Target, a bacterial antibiotic biosynthesis monooxygenase: MIKEIAQVEILPGQSADFLAAVNLAVAQVLATATGFVAFEVYKSVERENVFMFEIQWETLADHTIGFRESELFPKWRAIIGPYFASPPQVEHWGRAQPAAGAE

Starting nanobody, numbered sequentially along the chain: EVQLVESGGGLVQPGGSLRLSCAASGYTSGIAGMGWYRQAPGKGREFVAAILSDGSTFYADSVKGRFTISRDNSKNTVYLQMNSLRAEDTAVYYCAALLRSDDGYDYWGQGTQVTVSS

Folding the sequences together gives this model.
């Protein structure tokens, strides 16, 4: 289990249109990806037009190779990419401790 | 470089139809997808529809069932057939092309005006 944390800055004044596009892109693209587990989107309290995607993947390679290098990634970008003011800042996080009941 | 030229916009009555075209020229071999976006006065740029190199299509909920995106690869042209037009569809419609990078869209057209008015 790997968690993708993506900080996304969007063009001003487009939050509602962006979130609608995110819902569409998750339902039609991201949720069909091999190894996809879950998605959440958060709005920054401190900064306007900044959001954070929290995406759970079974493995790092499911995101960085399976999704990012597949035909799914252009589909994802075609829907939400025009809203980005800058490239998303992406990091990957693993559990610091074993998950309860994982073994 | 890729250049995108939109055409087919105009004034139309509610319930009418228009067909927009987006012709791509220049070096087009790296295009992974093309899409349409629209911007009404005082609003953000709204996703409308996209078509990818594998032929798959995507639509915003607000246009699903009324708009159809298609492609003619022999002409490097993407079309947006807009049926059952409503006043809320009034906007400048932009075409965009996506290369296989993880940046945003690489190329945008200048836009074509669509006005739906009785």
């Amino acid at each position: 289990m790997i968690k993708e944390i993506a900080q996304v800055e969007i063009l001003p004044g487009q939050s509602a249109d962006f979130l609608a596009a995110v819902n569409l892109a998750v339902a039609q693209v991201l949720a069909t990806a091999t190894g996809f587990v879950a998605f959440e989107v958060y709005k920054s309290v401190e900064r306007e037009n900044v959001f954070m995607f929290e995406i759970q993947w079974e493995t790092l390679a499911d995101h960085t190779i399976g999704f990012r290098e597949s035909e799914l990634f252009p589909k994802w970008r075609a829907i939400i990419g025009p809203y980005f003011a800058s490239p998303p800042q992406v990091e990957h996080w693993g559990r610091a401790q074993p998950a309860a009941g994982a073994e | 470089e890729v250049q995108l030229v939109e055409s087919g916009g105009g004034l139309v009555q509610p319930g009418g139809s228009l067909r927009l075209s987006c012709a791509a020229s220049g070096y087009t071999s790296g295009i992974a997808g093309m899409g349409w976006y629209r911007q009404a006065p005082g609003k953000g740029r709204e996703f409308v529809a996209a078509i990818l190199s594998d032929g798959s299509t995507f639509y915003a909920d607000s246009v699903k069932g009324r708009f159809t995106i298609s492609r003619d690869n022999s002409k490097n042209t993407v079309y947006l057939q807009m049926n059952s037009l409503r006043a809320e569809d009034t906007a400048v419609y932009y075409c965009a092309a996506l290369l296989r990078s993880d940046d945003g869209y690489d190329y945008w057209g200048q836009g074509t005006q669509v006005t739906v008015s009785s």

All structures and changes in binding described here were predicted by computation, and none was measured.

## Mutant 1: F58Y and L98F

In the starting binder, F58 in CDR2 lay against target K75 and I79, and L98 in CDR3 against target R77 and A78. With F58Y and L98F together, predicted binding was weaker, and the starting design remained the parent sequence. The mutant could not be placed reliably on the target. Both substitutions added bulk at existing contacts, and either could have been responsible.

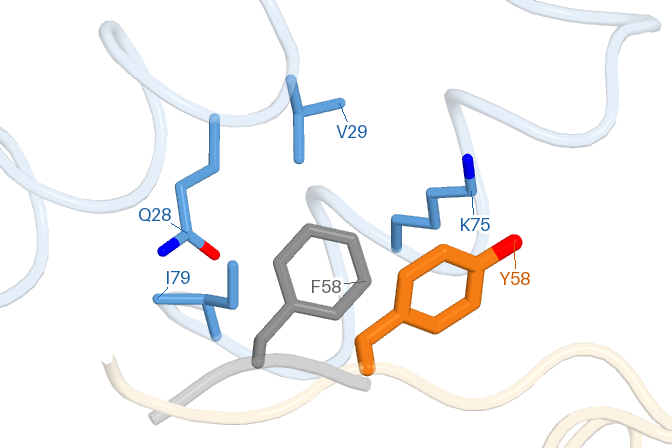
F58Y beside target Q28, V29, K75 and I79, with the old side chain gray, the new one orange and target residues blue, as in all the close-ups. Each close-up shows one of several predicted models, with close polar atoms joined by dashes; some don't hold up in repeat predictions, and the text doesn't count them.

## Mutant 2: A32P and L52R

A32P changed a CDR1 residue resting on target P74, while L52R replaced a CDR2 leucine covering P74 and K75. This was a poorer predicted binder, with no dependable binding geometry. Arginine may have been repelled by target K75, or proline may have strained CDR1.

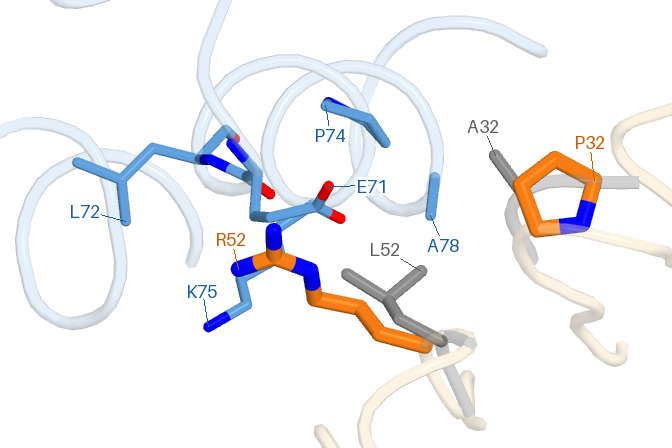
L52R and A32P, laid onto the earlier design's pose, near target E71, L72, P74, K75 and A78.

## Mutant 3: L52D

L52D alone put a short, acidic side chain where leucine had met target P74 and K75. The modelled interface deteriorated, and no convincing pose emerged. Although aspartate could in principle pair with lysine, this site probably needed nonpolar cover for the proline ring and the hydrocarbon stem of K75.

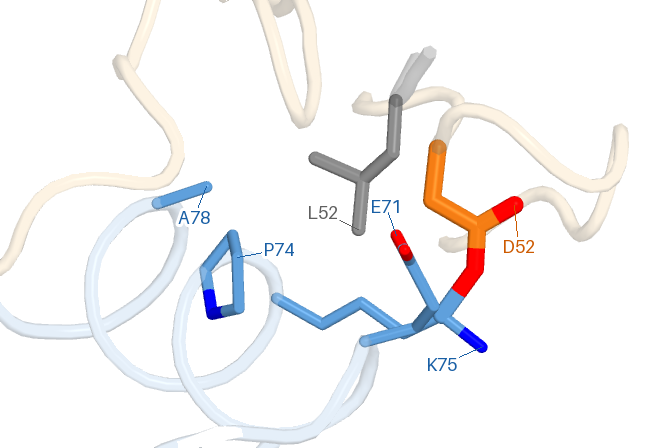
L52D with target E71, P74, K75 and A78.

## Mutant 4: L52Y and L98F

L52Y and L98F replaced two leucines with aromatics, the first over target P74 and K75, the second over R77 and A78. Predicted binding was weaker, and the binder's placement was uncertain. Mutant 1 had also contained L98F, which made it a suspect, although it was never tested alone.

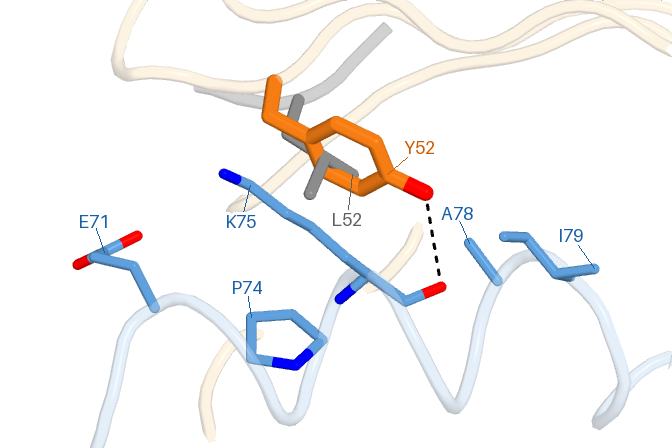
L52Y among target E71, P74, K75, A78 and I79.

## Mutant 5: D54E

Binder D54 in CDR2 sat near target E71, another negative charge, and D54E lengthened it by a methylene. Predicted binding was essentially unchanged, so the parent sequence stayed. Glutamate remained close to E71, presumably leaving any repulsion in place.

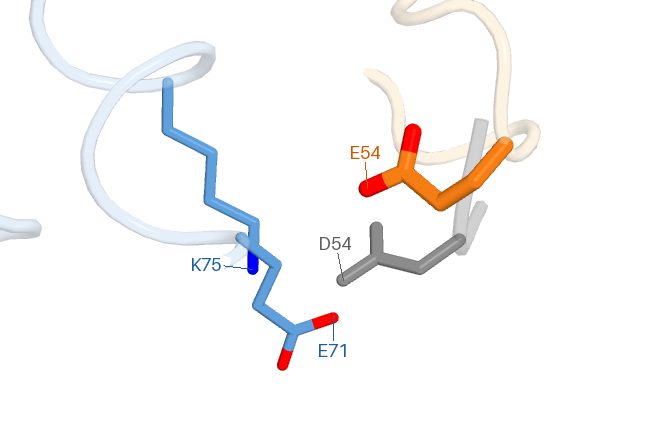
D54E alongside target E71 and K75.

## Mutant 6: S56T

S56T added a methyl group to a CDR2 serine that only grazed target K75. The mutant was a poorer predicted binder and lacked a reliable pose. So faint a contact did not explain the result, though branching next to the backbone may have suited this loop badly.

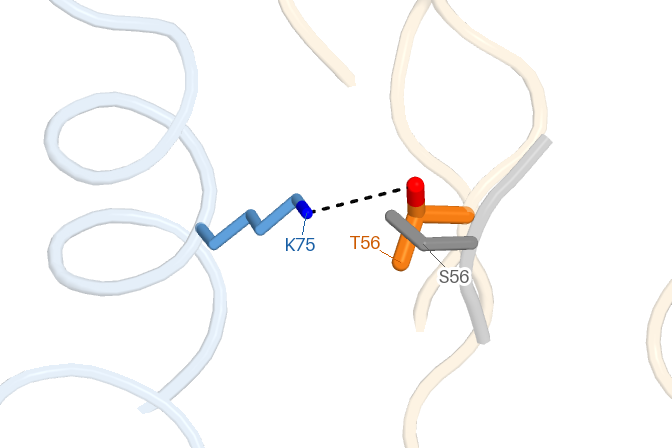
S56T next to target K75.

## Mutant 7: L98D and D103F

Two CDR3 residues changed: L98D at the contact with target R77 and A78, and D103F at a marginal contact with target P87. The modelled interface deteriorated, leaving no trustworthy pose. Burying a carboxylate against A78 could have been costly, but the effect of D103F could not be separated out.

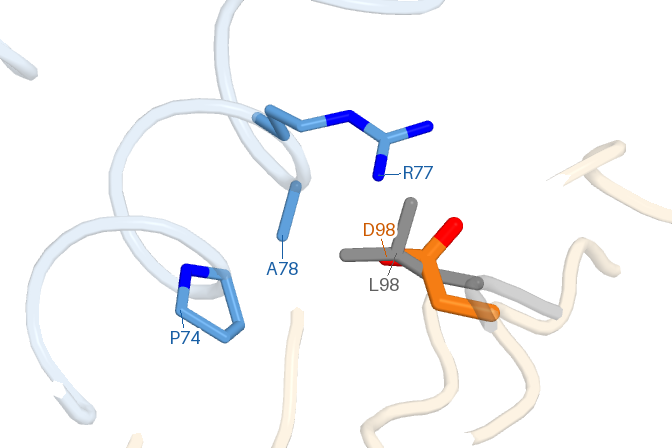
L98D, laid onto the earlier design's pose, with target P74, R77 and A78.

## Mutant 8: L98I

L98I kept the size and nonpolar character of the residue facing target R77 and A78, but moved its branch closer to the backbone. Predicted binding was much stronger, and this mutant became the parent sequence. Isoleucine touched the same residues, while binder D102 gained contact with target R77. The contacts changed little for so large an effect; isoleucine may have fitted the helix surface more snugly or steadied CDR3.

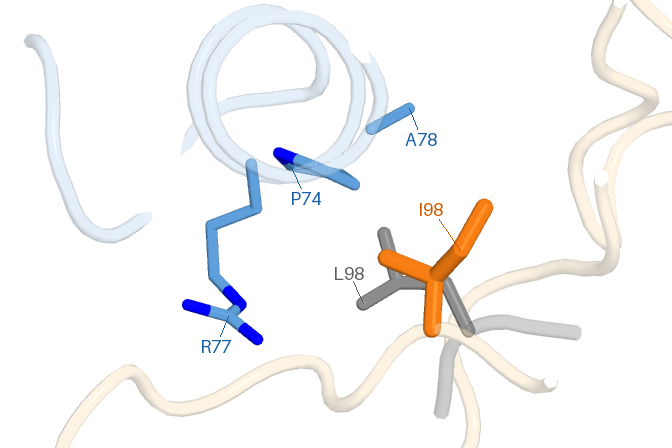
L98I against target P74, R77 and A78.

## Mutant 9: S101R and D106E

In the new parent sequence, binder S101 made a backbone hydrogen bond to target R77, and binder D106 formed a salt bridge with it. Combining S101R and D106E gave a far poorer predicted binder, for which no pose was reliable. An added positive charge near R77 was one plausible cause, and the longer reach of glutamate another. Both substitutions were dropped.

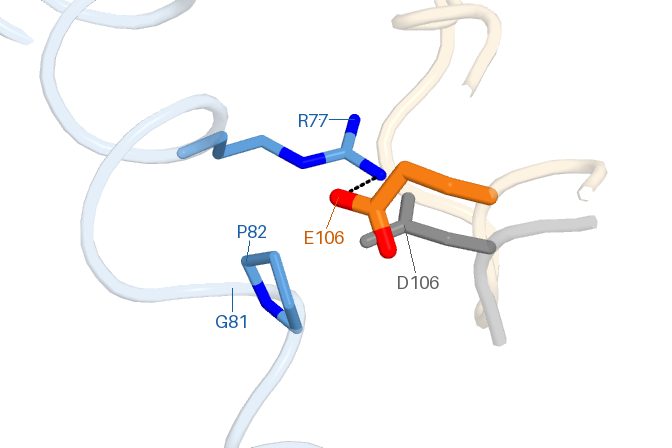
D106E near target R77, G81 and P82.

## Mutant 10: L52F and G104Y

L52F enlarged the side chain over target P74 and K75, and G104Y added one to a CDR3 glycine that just brushed target P87. The modelled interface improved greatly, and both substitutions joined L98I in the parent sequence.

F52 extended its coverage to target A78, and Y104 lay against target R77. The framework contacts shifted too: binder K43 formed a salt bridge with target D17, although binder E46 also approached that acid, and the backbone hydrogen bond of binder R45 moved from target Y83 to Q14. Binder D54 drew away from target E71. Broader packing by the two rings probably helped, but neither could be credited alone.

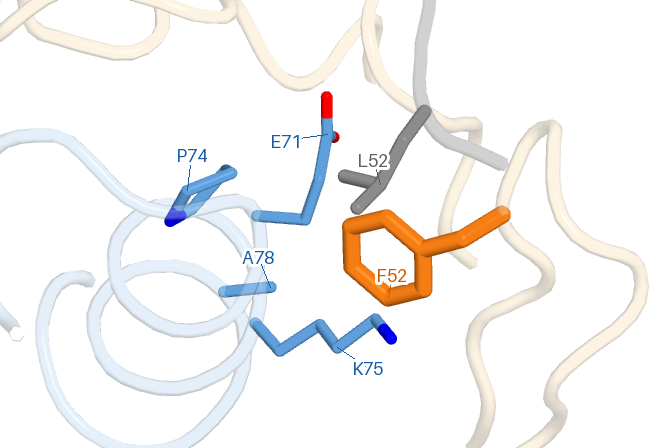
L52F over target E71, P74, K75 and A78.

## Mutant 11: L99P, Y105P and D106F

L99P, Y105P and D106F all fell in CDR3. By now binder L99 and Y105 only skimmed target P74 and R77, respectively, and D106 had no persistent partner. Predicted binding was stronger, and all three were carried forward.

F106 settled against target R77, A78 and P82, while both prolines stayed peripheral. Binder Y104 traded its packing on R77 for a backbone hydrogen bond to it, and binder D103 lost such a bond. Replacing an idle charge with a well-packed ring seemed the likeliest benefit, though the prolines may also have stiffened the loop.

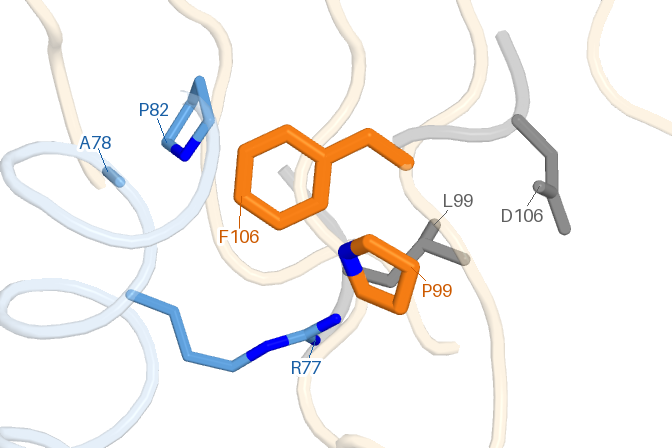
D106F and L99P with target R77, A78 and P82.

## Mutant 12: F58E, S101D and F106W

This mutant combined F58E, S101D and F106W. In the parent sequence, F58 spanned target Q28, V29, K75 and I79, S101 bonded to R77 through the backbone, and F106 covered R77, A78 and P82. It was a poorer predicted binder and was set aside.

E58 kept only Q28 and I79, D101 touched target F73 in place of the R77 bond, and W106 preserved the phenylalanine's contacts. Binder F52 also lost target P74. A new salt bridge from binder D102 to R77 apparently did not make up for these losses.

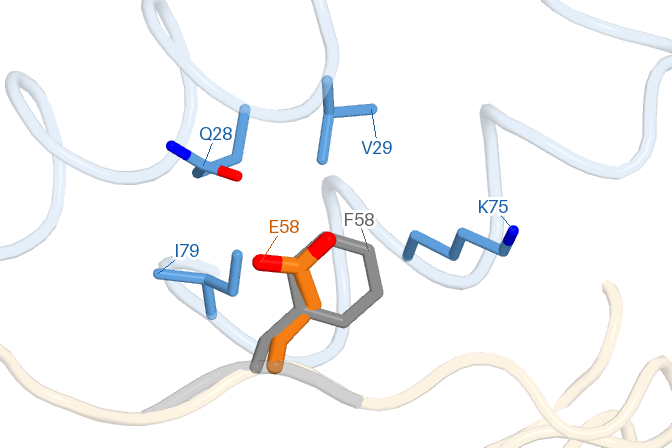
F58E facing target Q28, V29, K75 and I79.

## Mutant 13: F58L

F58L alone removed the ring lying across target Q28, V29, K75 and I79 while keeping the position nonpolar. Predicted binding was weaker. Leucine no longer reached V29, and the framework lost its contacts from R45 to target Q14 and from E46 to target Y83. Hydrophobicity alone seemed insufficient, with the breadth of a ring needed to span the patch.

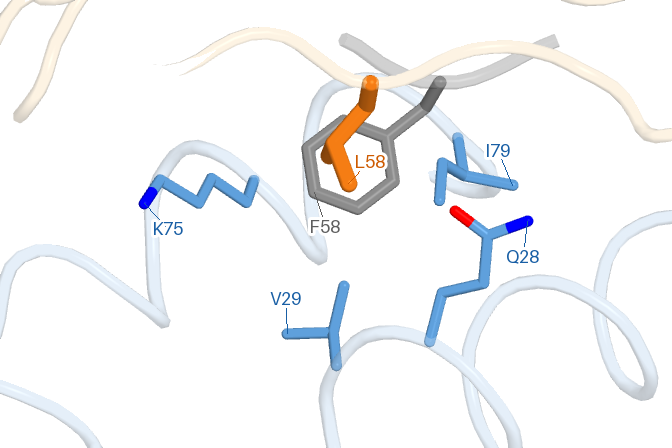
F58L with target Q28, V29, K75 and I79.

## Mutant 14: F52N, D54S and S56D

F52N, D54S and S56D remodelled CDR2. Binder F52 had covered target P74, K75 and A78; D54, again near target E71, had formed a salt bridge with K75; and S56 had hydrogen-bonded to that lysine. The modelled interface deteriorated sharply.

N52 made a hydrogen bond to E71 but gave up the packing, while S54 and D56 kept only glancing contacts with E71 and K75, respectively. The binder's K43 also lost target D17. Loss of nonpolar cover at 52 fitted the L52D result, although the lost polar bonds to K75 may have contributed.

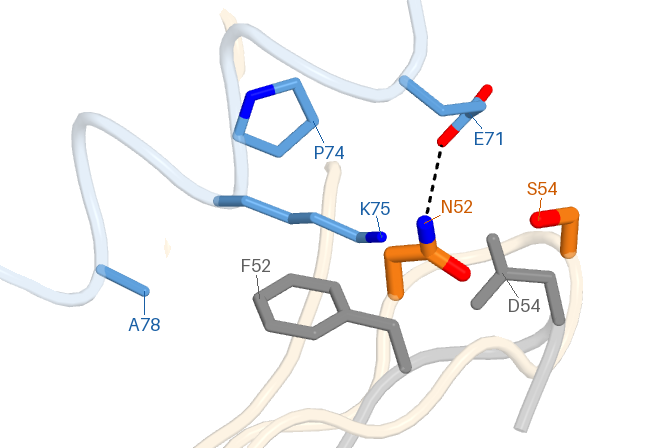
F52N and D54S near target E71, P74, K75 and A78.

## Mutant 15: F58Y

F58Y, this time alone, added a hydroxyl to the ring contacting target Q28, V29, K75 and I79. Predicted binding held about level, and phenylalanine was retained. Tyrosine kept the same contacts, suggesting that the ring mattered and the hydroxyl was tolerated. This pointed further toward L98F as the liability in mutant 1, although the parent sequence had since changed.

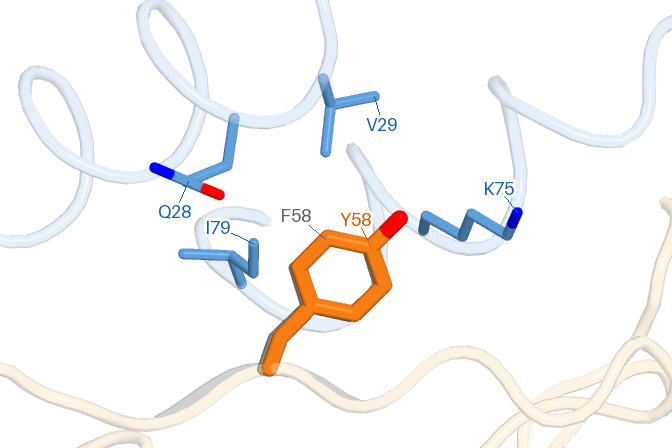
F58Y across target Q28, V29, K75 and I79.

## Mutant 16: S56A

S56A removed the hydroxyl from the binder serine that hydrogen-bonded to target K75. The mutant was a comparable predicted binder and was not adopted. Alanine scarcely reached K75, and binder D54 moved away from target E71. The hydrogen bond was probably worth little, or its loss was offset by reduced repulsion.

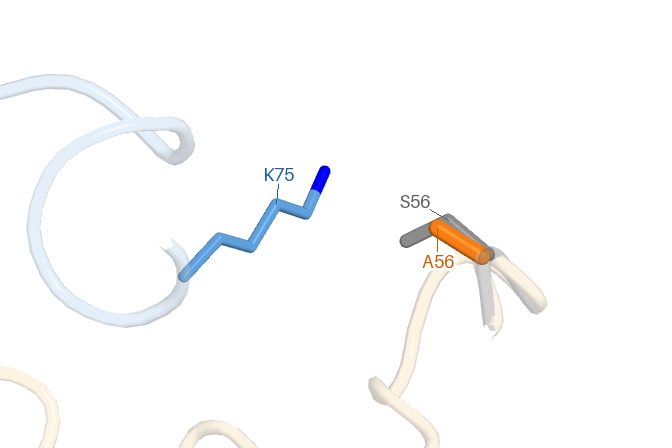
S56A beside target K75.

## Mutant 17: I98L, Y104F and F106P

I98L, Y104F and F106P altered three earlier CDR3 choices. I98 had lain against target P74 and A78, Y104 had made a backbone hydrogen bond to R77, and F106 had covered R77, A78 and P82. Predicted binding was much weaker.

L98 retained only A78, P106 only P82, and F104 had no lasting contact. New contacts from binder Y37 to target I79 and Y83 accompanied the loss of the K43 salt bridge to target D17. CDR3 appeared to have lost much of its hold on the helix. The reversal at 98 agreed with mutant 8, but each substitution's share was unknown.

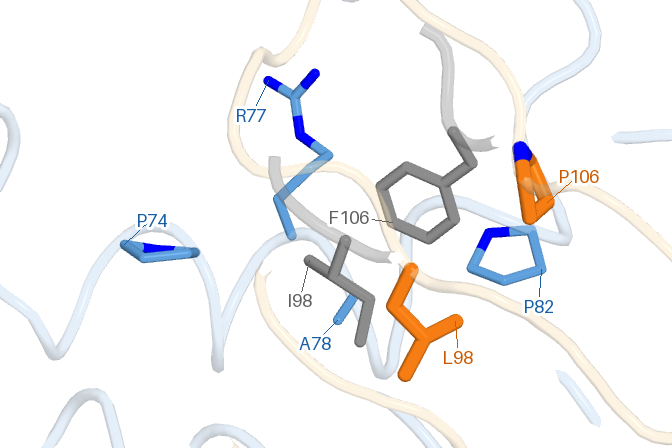
F106P and I98L with target P74, R77, A78 and P82.

## Mutant 18: F58Q and R100G

F58Q replaced the ring on target Q28, V29, K75 and I79, and R100G removed a CDR3 side chain at the fringe of target F73 and P74. The result was a poorer predicted binder. Q58 hydrogen-bonded to the backbone of K75 and still touched K75 and I79, but lost Q28 and V29; G100 remained marginal. Reduced coverage at 58 was the likelier cause, given F58L, though glycine could also have loosened CDR3.

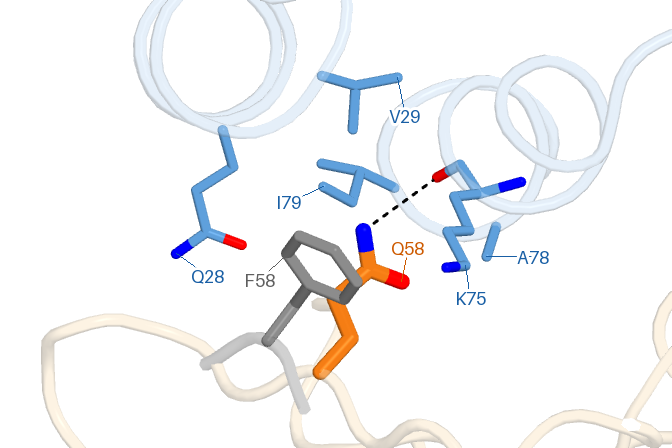
F58Q among target Q28, V29, K75, A78 and I79.

## Mutant 19: A32L, D102F and F106D

A32L, D102F and F106D were made together. Binder A32 had rested on target P74, D102 had paired with R68 and touched F73 and R77, and F106 had lain over R77, A78 and P82. The modelled interface deteriorated, and the parent sequence was kept.

L32 additionally reached target E71, and F102 contacted R68, E69 and F73 without the salt bridge. D106 found no stable partner, and binder S101 and Y104 lost their backbone bonds to R77. The extra packing at 32 and 102 seemed not to repay these combined losses.

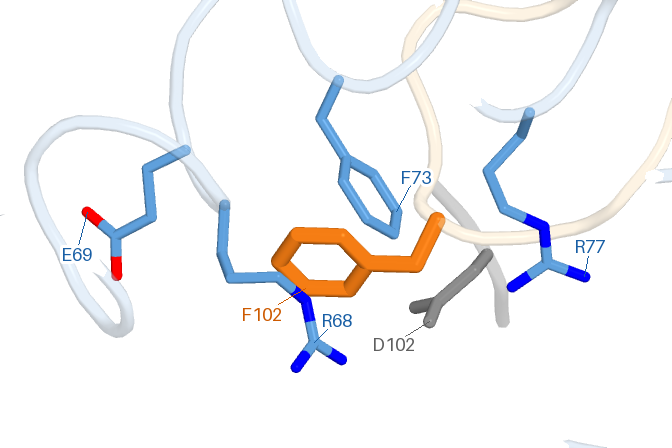
D102F beside target R68, E69, F73 and R77.

## The final design and the target's preferences

The best design overall was mutant 11, carrying L52F, L98I, L99P, G104Y, Y105P and D106F. It was a far better predicted binder than the starting nanobody, with a confidently modelled interface.

Final sequence: EVQLVESGGGLVQPGGSLRLSCAASGYTSGIAGMGWYRQAPGKGREFVAAIFSDGSTFYADSVKGRFTISRDNSKNTVYLQMNSLRAEDTAVYYCAAIPRSDDYPFYWGQGTQVTVSS

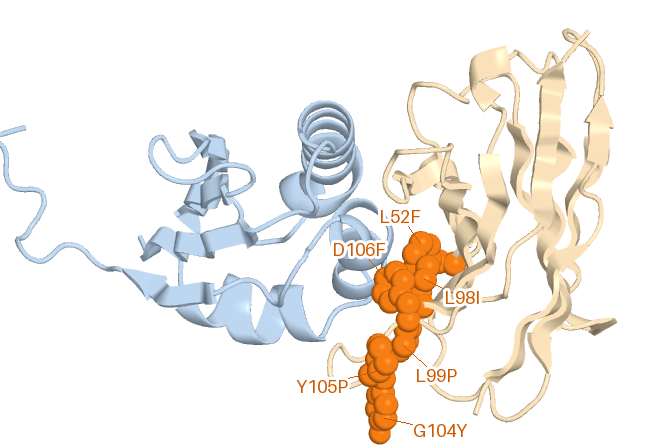
The whole final complex, with the target pale blue, the binder pale orange and side chains that differ from the start as orange spheres.

The predictions favored broad nonpolar coverage of the target's helical surface from P74 to P82. At binder position 58 they favored phenylalanine or tyrosine, reaching from K75 and I79 across to Q28 and V29. At 98, isoleucine against P74 and A78 was the only single substitution that improved predicted binding. Phenylalanine at 52, tyrosine at 104 and phenylalanine at 106 were favored as parts of combinations, as were the prolines at 99 and 105.

Around this core, the best model kept binder D102 paired with target R68, backbone hydrogen bonds from S101 and Y104 to target R77, and D54 paired with target K75. Framework Y37, F47 and W108 covered target L24, A78, I79 and P82, and K43 paired with target D17, but these positions were never varied.

The predictions argued against aspartate at 52, leucine at 58 or 98, and threonine at 56, where serine and alanine performed alike. On the less direct evidence of combined substitutions, they also favored avoiding other charged or small polar residues at 52 and 58, phenylalanine or aspartate at 98, and any trade of the ring at 106 for proline or an acid.